An exposed β-strand poses a particular chemical problem: its backbone offers hydrogen bonds that a partner must meet in register, while the partner's side chains have to suit the mix of polar and nonpolar groups on either side. The site on this acyl-CoA thioester hydrolase from Candidatus Kryptonia is such a strand, and a 91-residue minibinder is modelled with its own third strand lying along it.

Target sequence: MNQAEINAEKFKFKIQVQVRSFDLDSYGIVHNSVYLKYFEIARTEYIRQALGIDPGRFFTDFYFVLAKNVCNYITPARFDEILDIYTRVTRVGNSSFEMEYLIEESKTKRTVATGETVIVLLNRETFKPEPIPESVRELIFKFEGNTVLTK

Starting binder sequence: GDDVLTYDQARVRVEAAIRAAQPSKTDDEVQARVDEIAAETKGPNIEVTLRITPDPDDPNIQLLVFFIRRFDDDGNYLLRTEITHSLIIEQ

Structure prediction before any mutation:
């Protein structure tokens, strides 16, 4: 096996999306930028479903900035494929949290992409980091358990 | 731009971007941030390009986007990685 093999067993949460014609480039495969939108969709549903938080209020009440976004393009996705997008929080720091993503084609389990985001809570007036609210931190630990790193 | 960069060239571009966006940072803070941002651009068998653009959705943020193509020792393409770092623009 090669280094691109990813272990879906590390994840407790996934969503499914169907590749749409809007998602494709001229060669009939999913455009690179669309994978970042897939991560955003999965993150939003993680907040809604795994944490039980209304995403509209969450992103309105808090100024979160994506400090870092990583996407590894392993194999292309094509029209009408169904993708499993696995998402988890891997680290919660004082003002930040990190999320990891795995995208598989649903039928074959072929690895399509992997990713990582670092998200920082900022004060919207000073742009300095603020502590993540304890209530949010507790919801993350409740869902993910002791696999989440701190600091 | 679109030119393939060496690690040293990437560091120069990143440093300039940090100093322009965040002039209050000390030299040590700038170098620490350069080390952090440019880390993935170091190594053999890669081709790196960098795009520096404003974030279209947040005027307080400048984006540094690395596009990295990775190859094996025989020159065969393996995968590509896209890394985006956000810099807060000091007012």
């Amino acid at each position: 096996m090669n280094q691109a093999e990813i272990n879906a067993e590390k994840f407790k949460f996934k969503i499914q999306v169907q590749v749409r014609s809007f998602d494709l480039d001229s060669y009939g495969i999913v455009h690179n930028s669309v994978y970042l939108k897939y991560f955003e969709i999965a993150r939003t549903e993680y907040i809604r479903q795994a944490l039980g938080i209304d995403p509209g209020r969450f992103f309105t009440d808090f100024y979160f900035v994506l400090a870092k976004n990583v996407c590894n393009y392993i194999t292309p996705a094509r029209f009408d494929e169904i993708l499993d997008i696995y998402t988890r929080v891997t680290r919660v720091g004082n003002s930040s949290f990190e999320m990891e993503y795995l995208i598989e084609e649903s039928k074959t389990k072929r690895t399509v992409a992997t990713g990582e985001t670092v998200i920082v809570l900022l004060n919207r007036e000073t742009f300095k980091p603020e502590p993540i609210p304890e209530s949010v931190r507790e919801l993350i630990f409740k869902f993910e358990g002791n696999t989440v790193l701190t600091k | 731009g679109d030119d393939v960069l060496t690690y040293d060239q990437a560091r120069v571009r990143v440093e300039a971007a940090i100093r322009a966006a965040q002039p209050s940072k000390t030299d040590d803070e700038v170098q620490a941030r350069v080390d952090e941002i440019a880390a993935e651009t170091k190594g053999p068998n890669i081709e790196v390009t960098l795009r520096i653009t404003p974030d279209p959705d947040d005027p307080n943020i400048q984006l540094l986007v690395f596009f990295i193509r990775r190859f094996d020792d025989d020159g065969n393409y393996l995968l590509r990685t896209e890394i985006t770092h956000s810099l807060i623009i000091e007012q």

Binder residues R80, E82, T84 and S86 pair through their backbones with target residues Y73, C71, N69 and A67, respectively. Every structure and outcome here is a computed prediction, and none comes from an experiment. Each variant makes one replacement in the binder and is compared with the baseline, the best design up to that point.

The first variant is L79->Y, near the beginning of the binder's third strand, where leucine rests against target N72. The calculation strongly favors it, and Y79 enters the baseline. Tyrosine keeps the N72 contact and also reaches target Q3 and I74. The gain could come from that wider coverage, or from placing a more polar side chain beside two target amides.

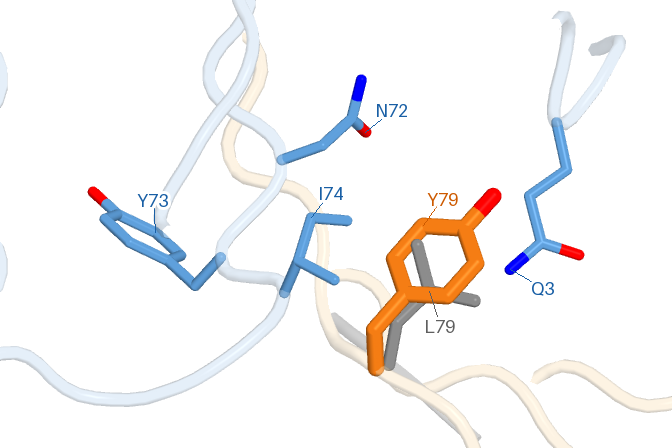
L79->Y beside target Q3, N72, Y73 and I74, with the old side chain in gray, the new one in orange and target residues in blue. Dashes in these pictures mark polar contacts in a single prediction; the description keeps to bonds found in a majority of the models.

Y79->N exchanges the ring that touches target Q3, N72 and I74 for a short amide. The calculation has no real preference, so tyrosine stays. Asparagine only grazes target Y73. Since so much packing can go at no apparent cost, tyrosine's advantage over leucine may owe more to polarity than to reach.

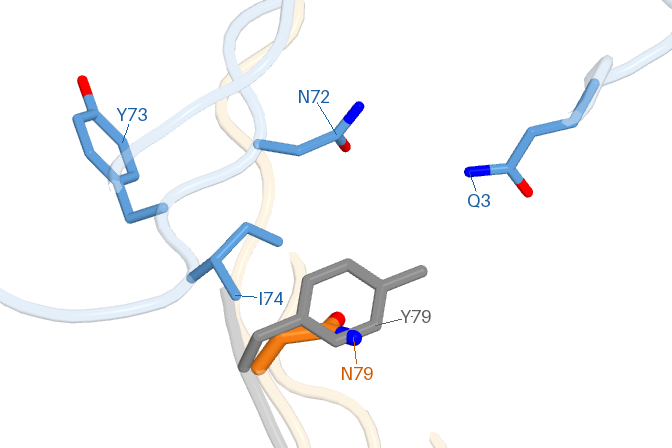
Y79->N, shown with target Q3, N72, Y73 and I74.

Y79->Q puts a longer amide in place of the same tyrosine and its contacts with target Q3, N72 and I74. This variant comes out level with the baseline, which is kept. Glutamine lightly brushes those residues and target Y73, and binder T81 stops packing against target N72. Three polar side chains of different sizes thus fare alike, suggesting that the purely hydrophobic leucine is a poor match for this spot.

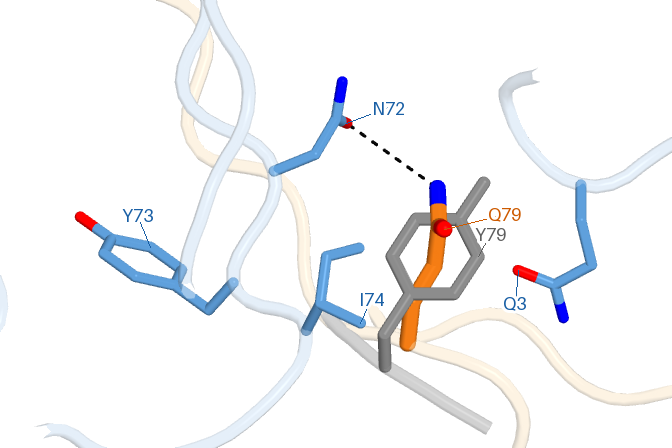
Y79->Q among target Q3, N72, Y73 and I74.

R51->Y lies in the binder's first strand, where arginine makes no lasting contact with the target. It is neither favored nor disfavored, and R51 remains. Tyrosine finds no steady partner on the target either, which probably explains why trading a charge for an aromatic ring matters so little.

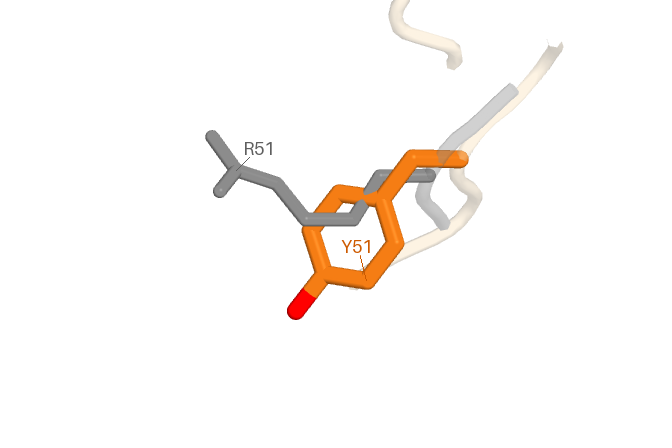
R51->Y, with no target residue near enough to be drawn.

In the second strand, R70->I replaces another arginine that lacks a steady target contact, this time with a branched hydrocarbon. The calculation disfavors the variant, and it is set aside. Isoleucine does not engage the target either, so the contacts do not explain the result. Lost charge or added surface hydrophobicity may be responsible.

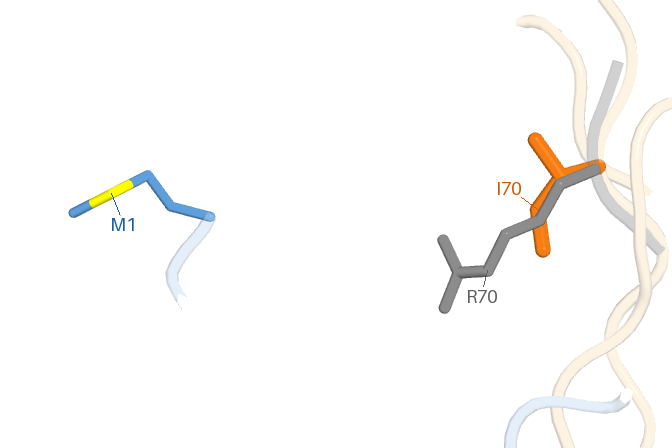
R70->I near target M1.

I83->Y sits midway along the third strand, where isoleucine lies against target K68 and V70. This replacement is disfavored, and the baseline keeps I83. Tyrosine holds on to V70 but loses K68. A long, flat ring probably fits less well than a compact aliphatic group between the valine and the hydrocarbon stem of the lysine.

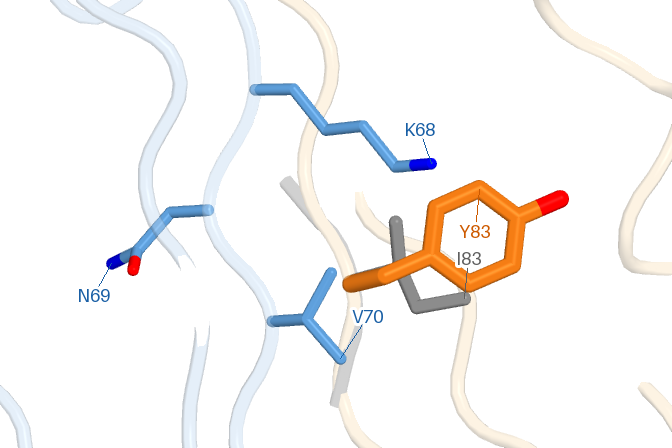
I83->Y opposite target K68, N69 and V70.

T81->W changes a third-strand threonine that both hydrogen-bonds to target N72 and packs against it. The calculation strongly disfavors this variant, so T81 is retained. With tryptophan, the binder cannot be placed reliably on the target, and no new contacts can be assigned. The indole may be too bulky for the paired strands, though the loss of the threonine hydroxyl could also contribute.

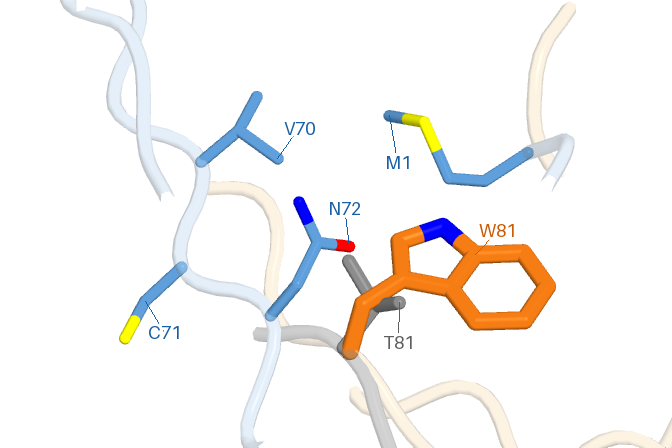
T81->W, with target M1, V70, C71 and N72.

R70->K swaps the second-strand arginine, which has no consistent partner on the target, for another basic residue. The two designs are about even in the calculation, and R70 stays. Lysine likewise makes no steady target contact. Its tolerance, set beside the isoleucine result, suggests that a positive charge or a long polar side chain is useful here, perhaps to the binder's own fold.

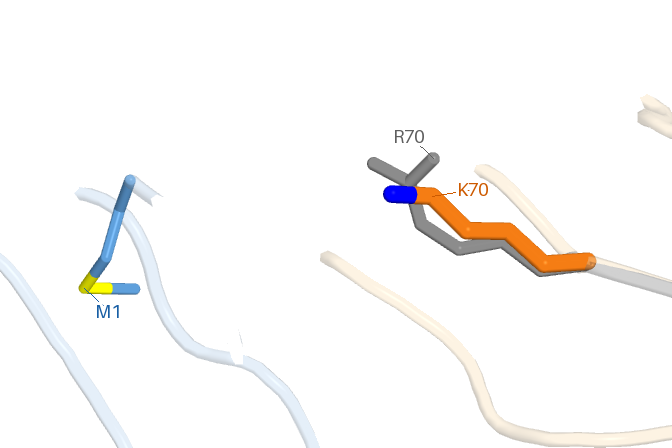
R70->K alongside target M1.

R80->M alters a third-strand residue that pairs with the backbone of target Y73, leans on that tyrosine and hydrogen-bonds to N32 in a target helix. The calculation favors the replacement, and M80 joins Y79 in the baseline. Methionine preserves both interactions with Y73 and gives up the bond to N32. That bond may be worth less than the cost of holding a large, charged group at the interface.

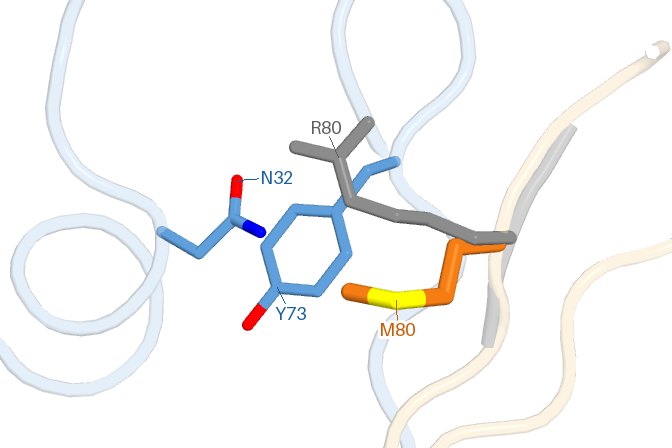
R80->M next to target N32 and Y73.

Two positions along, E82->L removes a glutamate that pairs with the backbone of target C71 and meets target Y73 through both packing and a hydrogen bond. The outcome is essentially unchanged, and E82 is kept. Leucine maintains the backbone pairing and the packing, without the bond to Y73. Either that bond contributes little, or nonpolar contact with the ring makes up for it.

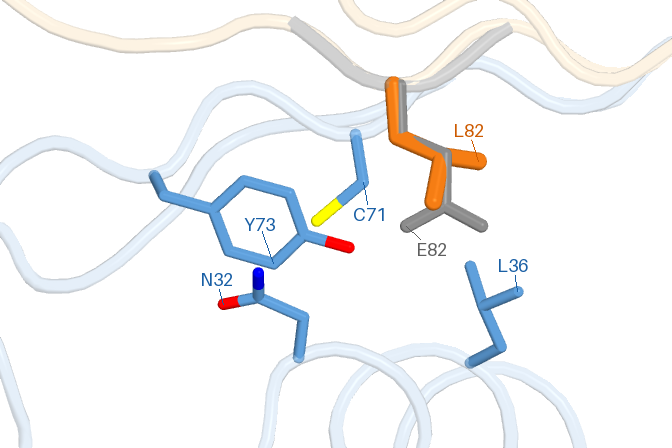
E82->L, shown with target N32, L36, C71 and Y73.

H85->Y enlarges a third-strand ring that rests on target K68. The calculation is indifferent, leaving H85 in the baseline. Tyrosine still lies against K68 and adds a hydrogen bond to it. A surface lysine is usually well served by water, so the new bond probably brings little net benefit.

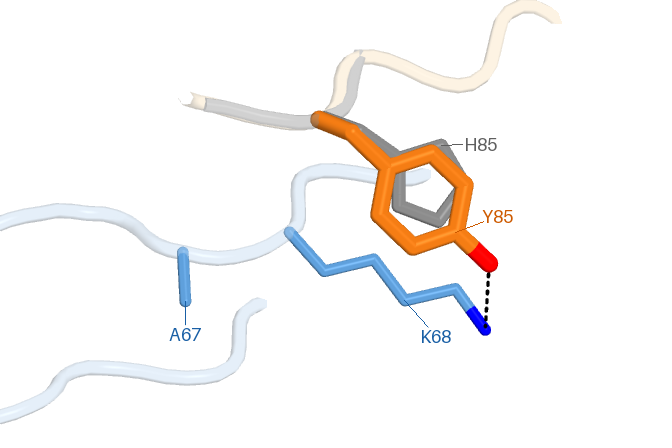
H85->Y beside target A67 and K68.

R70->M returns to the second-strand arginine, which in the current baseline just brushes target M1. The variant is disfavored by the calculation and is not carried forward. Methionine makes the same faint contact, so the interface offers no explanation. Because methionine is long and flexible like lysine yet loses ground as isoleucine does, charge or polarity seems more important here than shape.

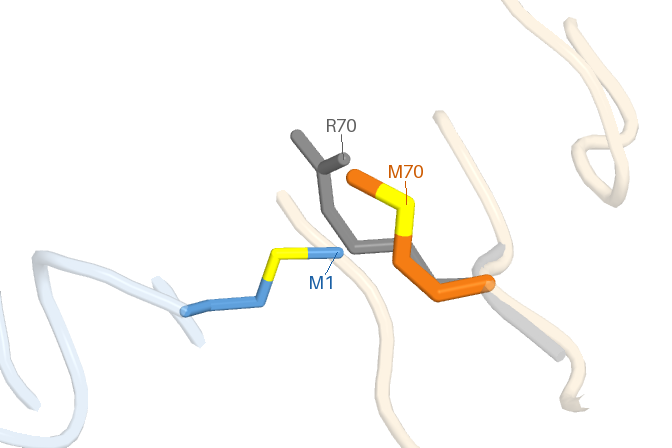
R70->M, with target M1 nearby.

N60->L falls in the binder loop before the second strand, where asparagine lies against target F127. The calculation disfavors it, and N60 remains. Leucine also touches F127, so the contacts alone do not account for the drop. Asparagine readily adopts turn conformations that are harder for leucine, and the shape of the loop may count for more than a hydrophobic match to the ring.

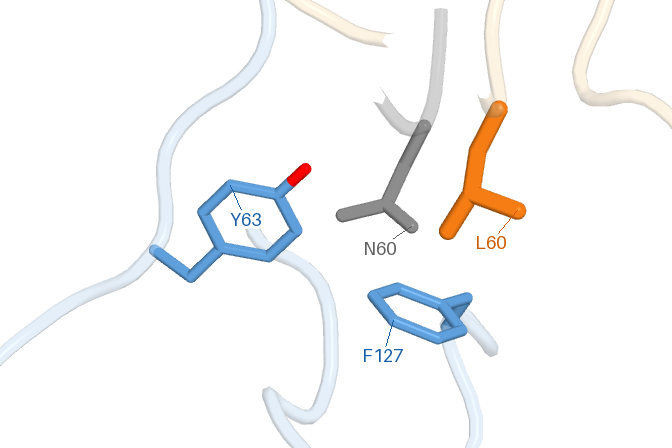
N60->L near target Y63 and F127.

I83->L moves the branch point of the side chain that spans target K68 and V70. It finishes on a par with the baseline, which retains isoleucine. Leucine keeps K68 and lets go of V70. Tyrosine also keeps only one of these partners but is disfavored, so moderate size and aliphatic character may be what matter, or else K68 is the more useful contact.

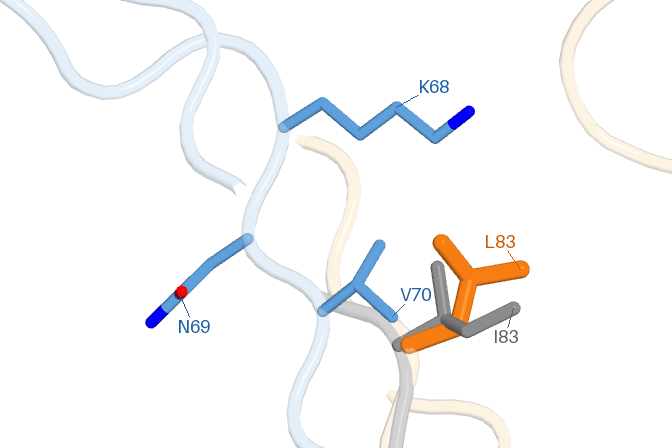
I83->L across from target K68, N69 and V70.

S86->P comes late in the third strand, where serine pairs with the backbone of target A67, packs against that residue and hydrogen-bonds to the backbone of target L66. The variant is heavily disfavored, and S86 stays. Proline still touches A67, but the hydrogen bonds are gone. Binder D58, N60 and I61 also lose their respective contacts with target Y63, F127 and V65. Proline has neither a backbone NH nor a hydroxyl, so it probably unfastens this end of the pairing and shifts the neighboring loop.

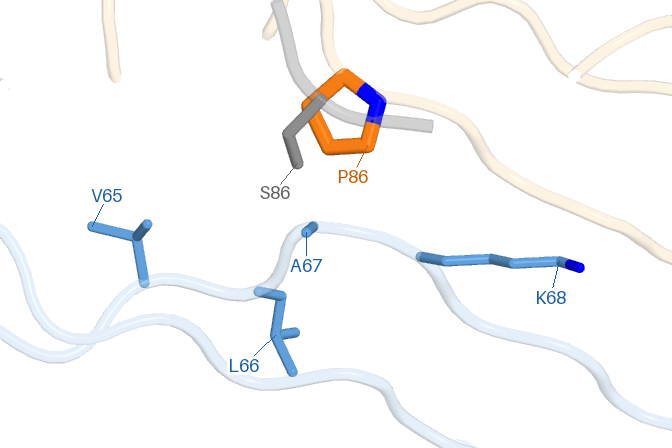
S86->P along target V65, L66, A67 and K68.

M80->A trims to a methyl group the methionine that packs against target Y73 and pairs with its backbone. The calculation finds little to choose between them, and M80 is kept. Alanine preserves only the backbone pairing, while binder F67 now meets target Y73 and may compensate. The earlier gain at this position therefore seems to come more from removing arginine than from anything particular to methionine.

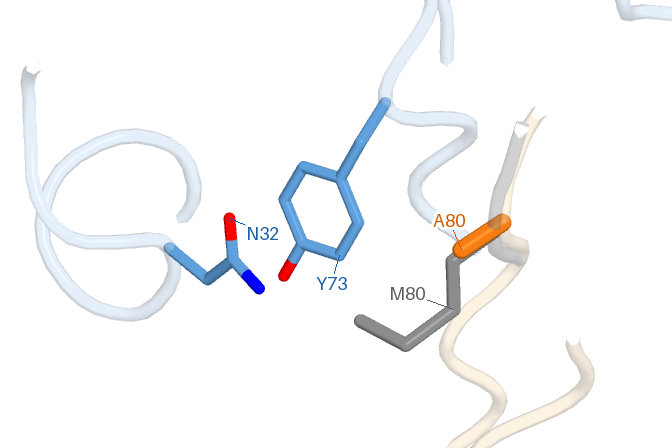
M80->A, with target N32 and Y73.

The best design overall is L79->Y/R80->M. The calculation strongly favors it over the starting binder and predicts its interface with confidence.

Final binder sequence: GDDVLTYDQARVRVEAAIRAAQPSKTDDEVQARVDEIAAETKGPNIEVTLRITPDPDDPNIQLLVFFIRRFDDDGNYLYMTEITHSLIIEQ

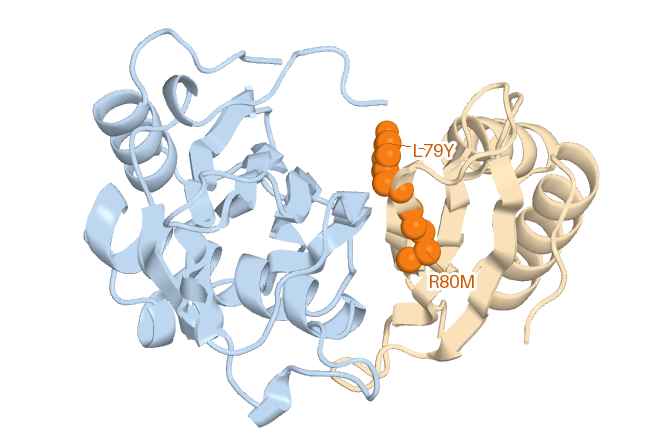
The whole final complex, with the target in pale blue, the binder in pale orange and the side chains from L79->Y/R80->M as orange spheres.

Against this target, the predictions favor an unbroken binder strand whose positions 80, 82, 84 and 86 pair with the backbone of target Y73, C71, N69 and A67. Along it, they prefer a polar side chain at 79 (tyrosine, asparagine or glutamine) and an uncharged one at 80 (methionine or alanine). They also favor keeping the small hydroxyl residues T81 and S86, with a medium aliphatic group at 83 facing target K68 and V70. Position 82 accepts glutamate or leucine against target Y73, and position 85 accepts histidine or tyrosine against target K68.

Around the strand, binder N60 meets target F127 and is best left as asparagine among the options tried, while position 70 does best with a basic residue despite scarcely reaching the target. The final model also sets binder D58 against target Y63, I61 against V65, I88 against L122 and F127, and E40 in a salt bridge with K68, although no variant replaces these residues. The predictions argue against proline at 86 and tryptophan at 81 in particular, and also against leucine at 79 or 60, arginine at 80, tyrosine at 83 and hydrophobic side chains at 70.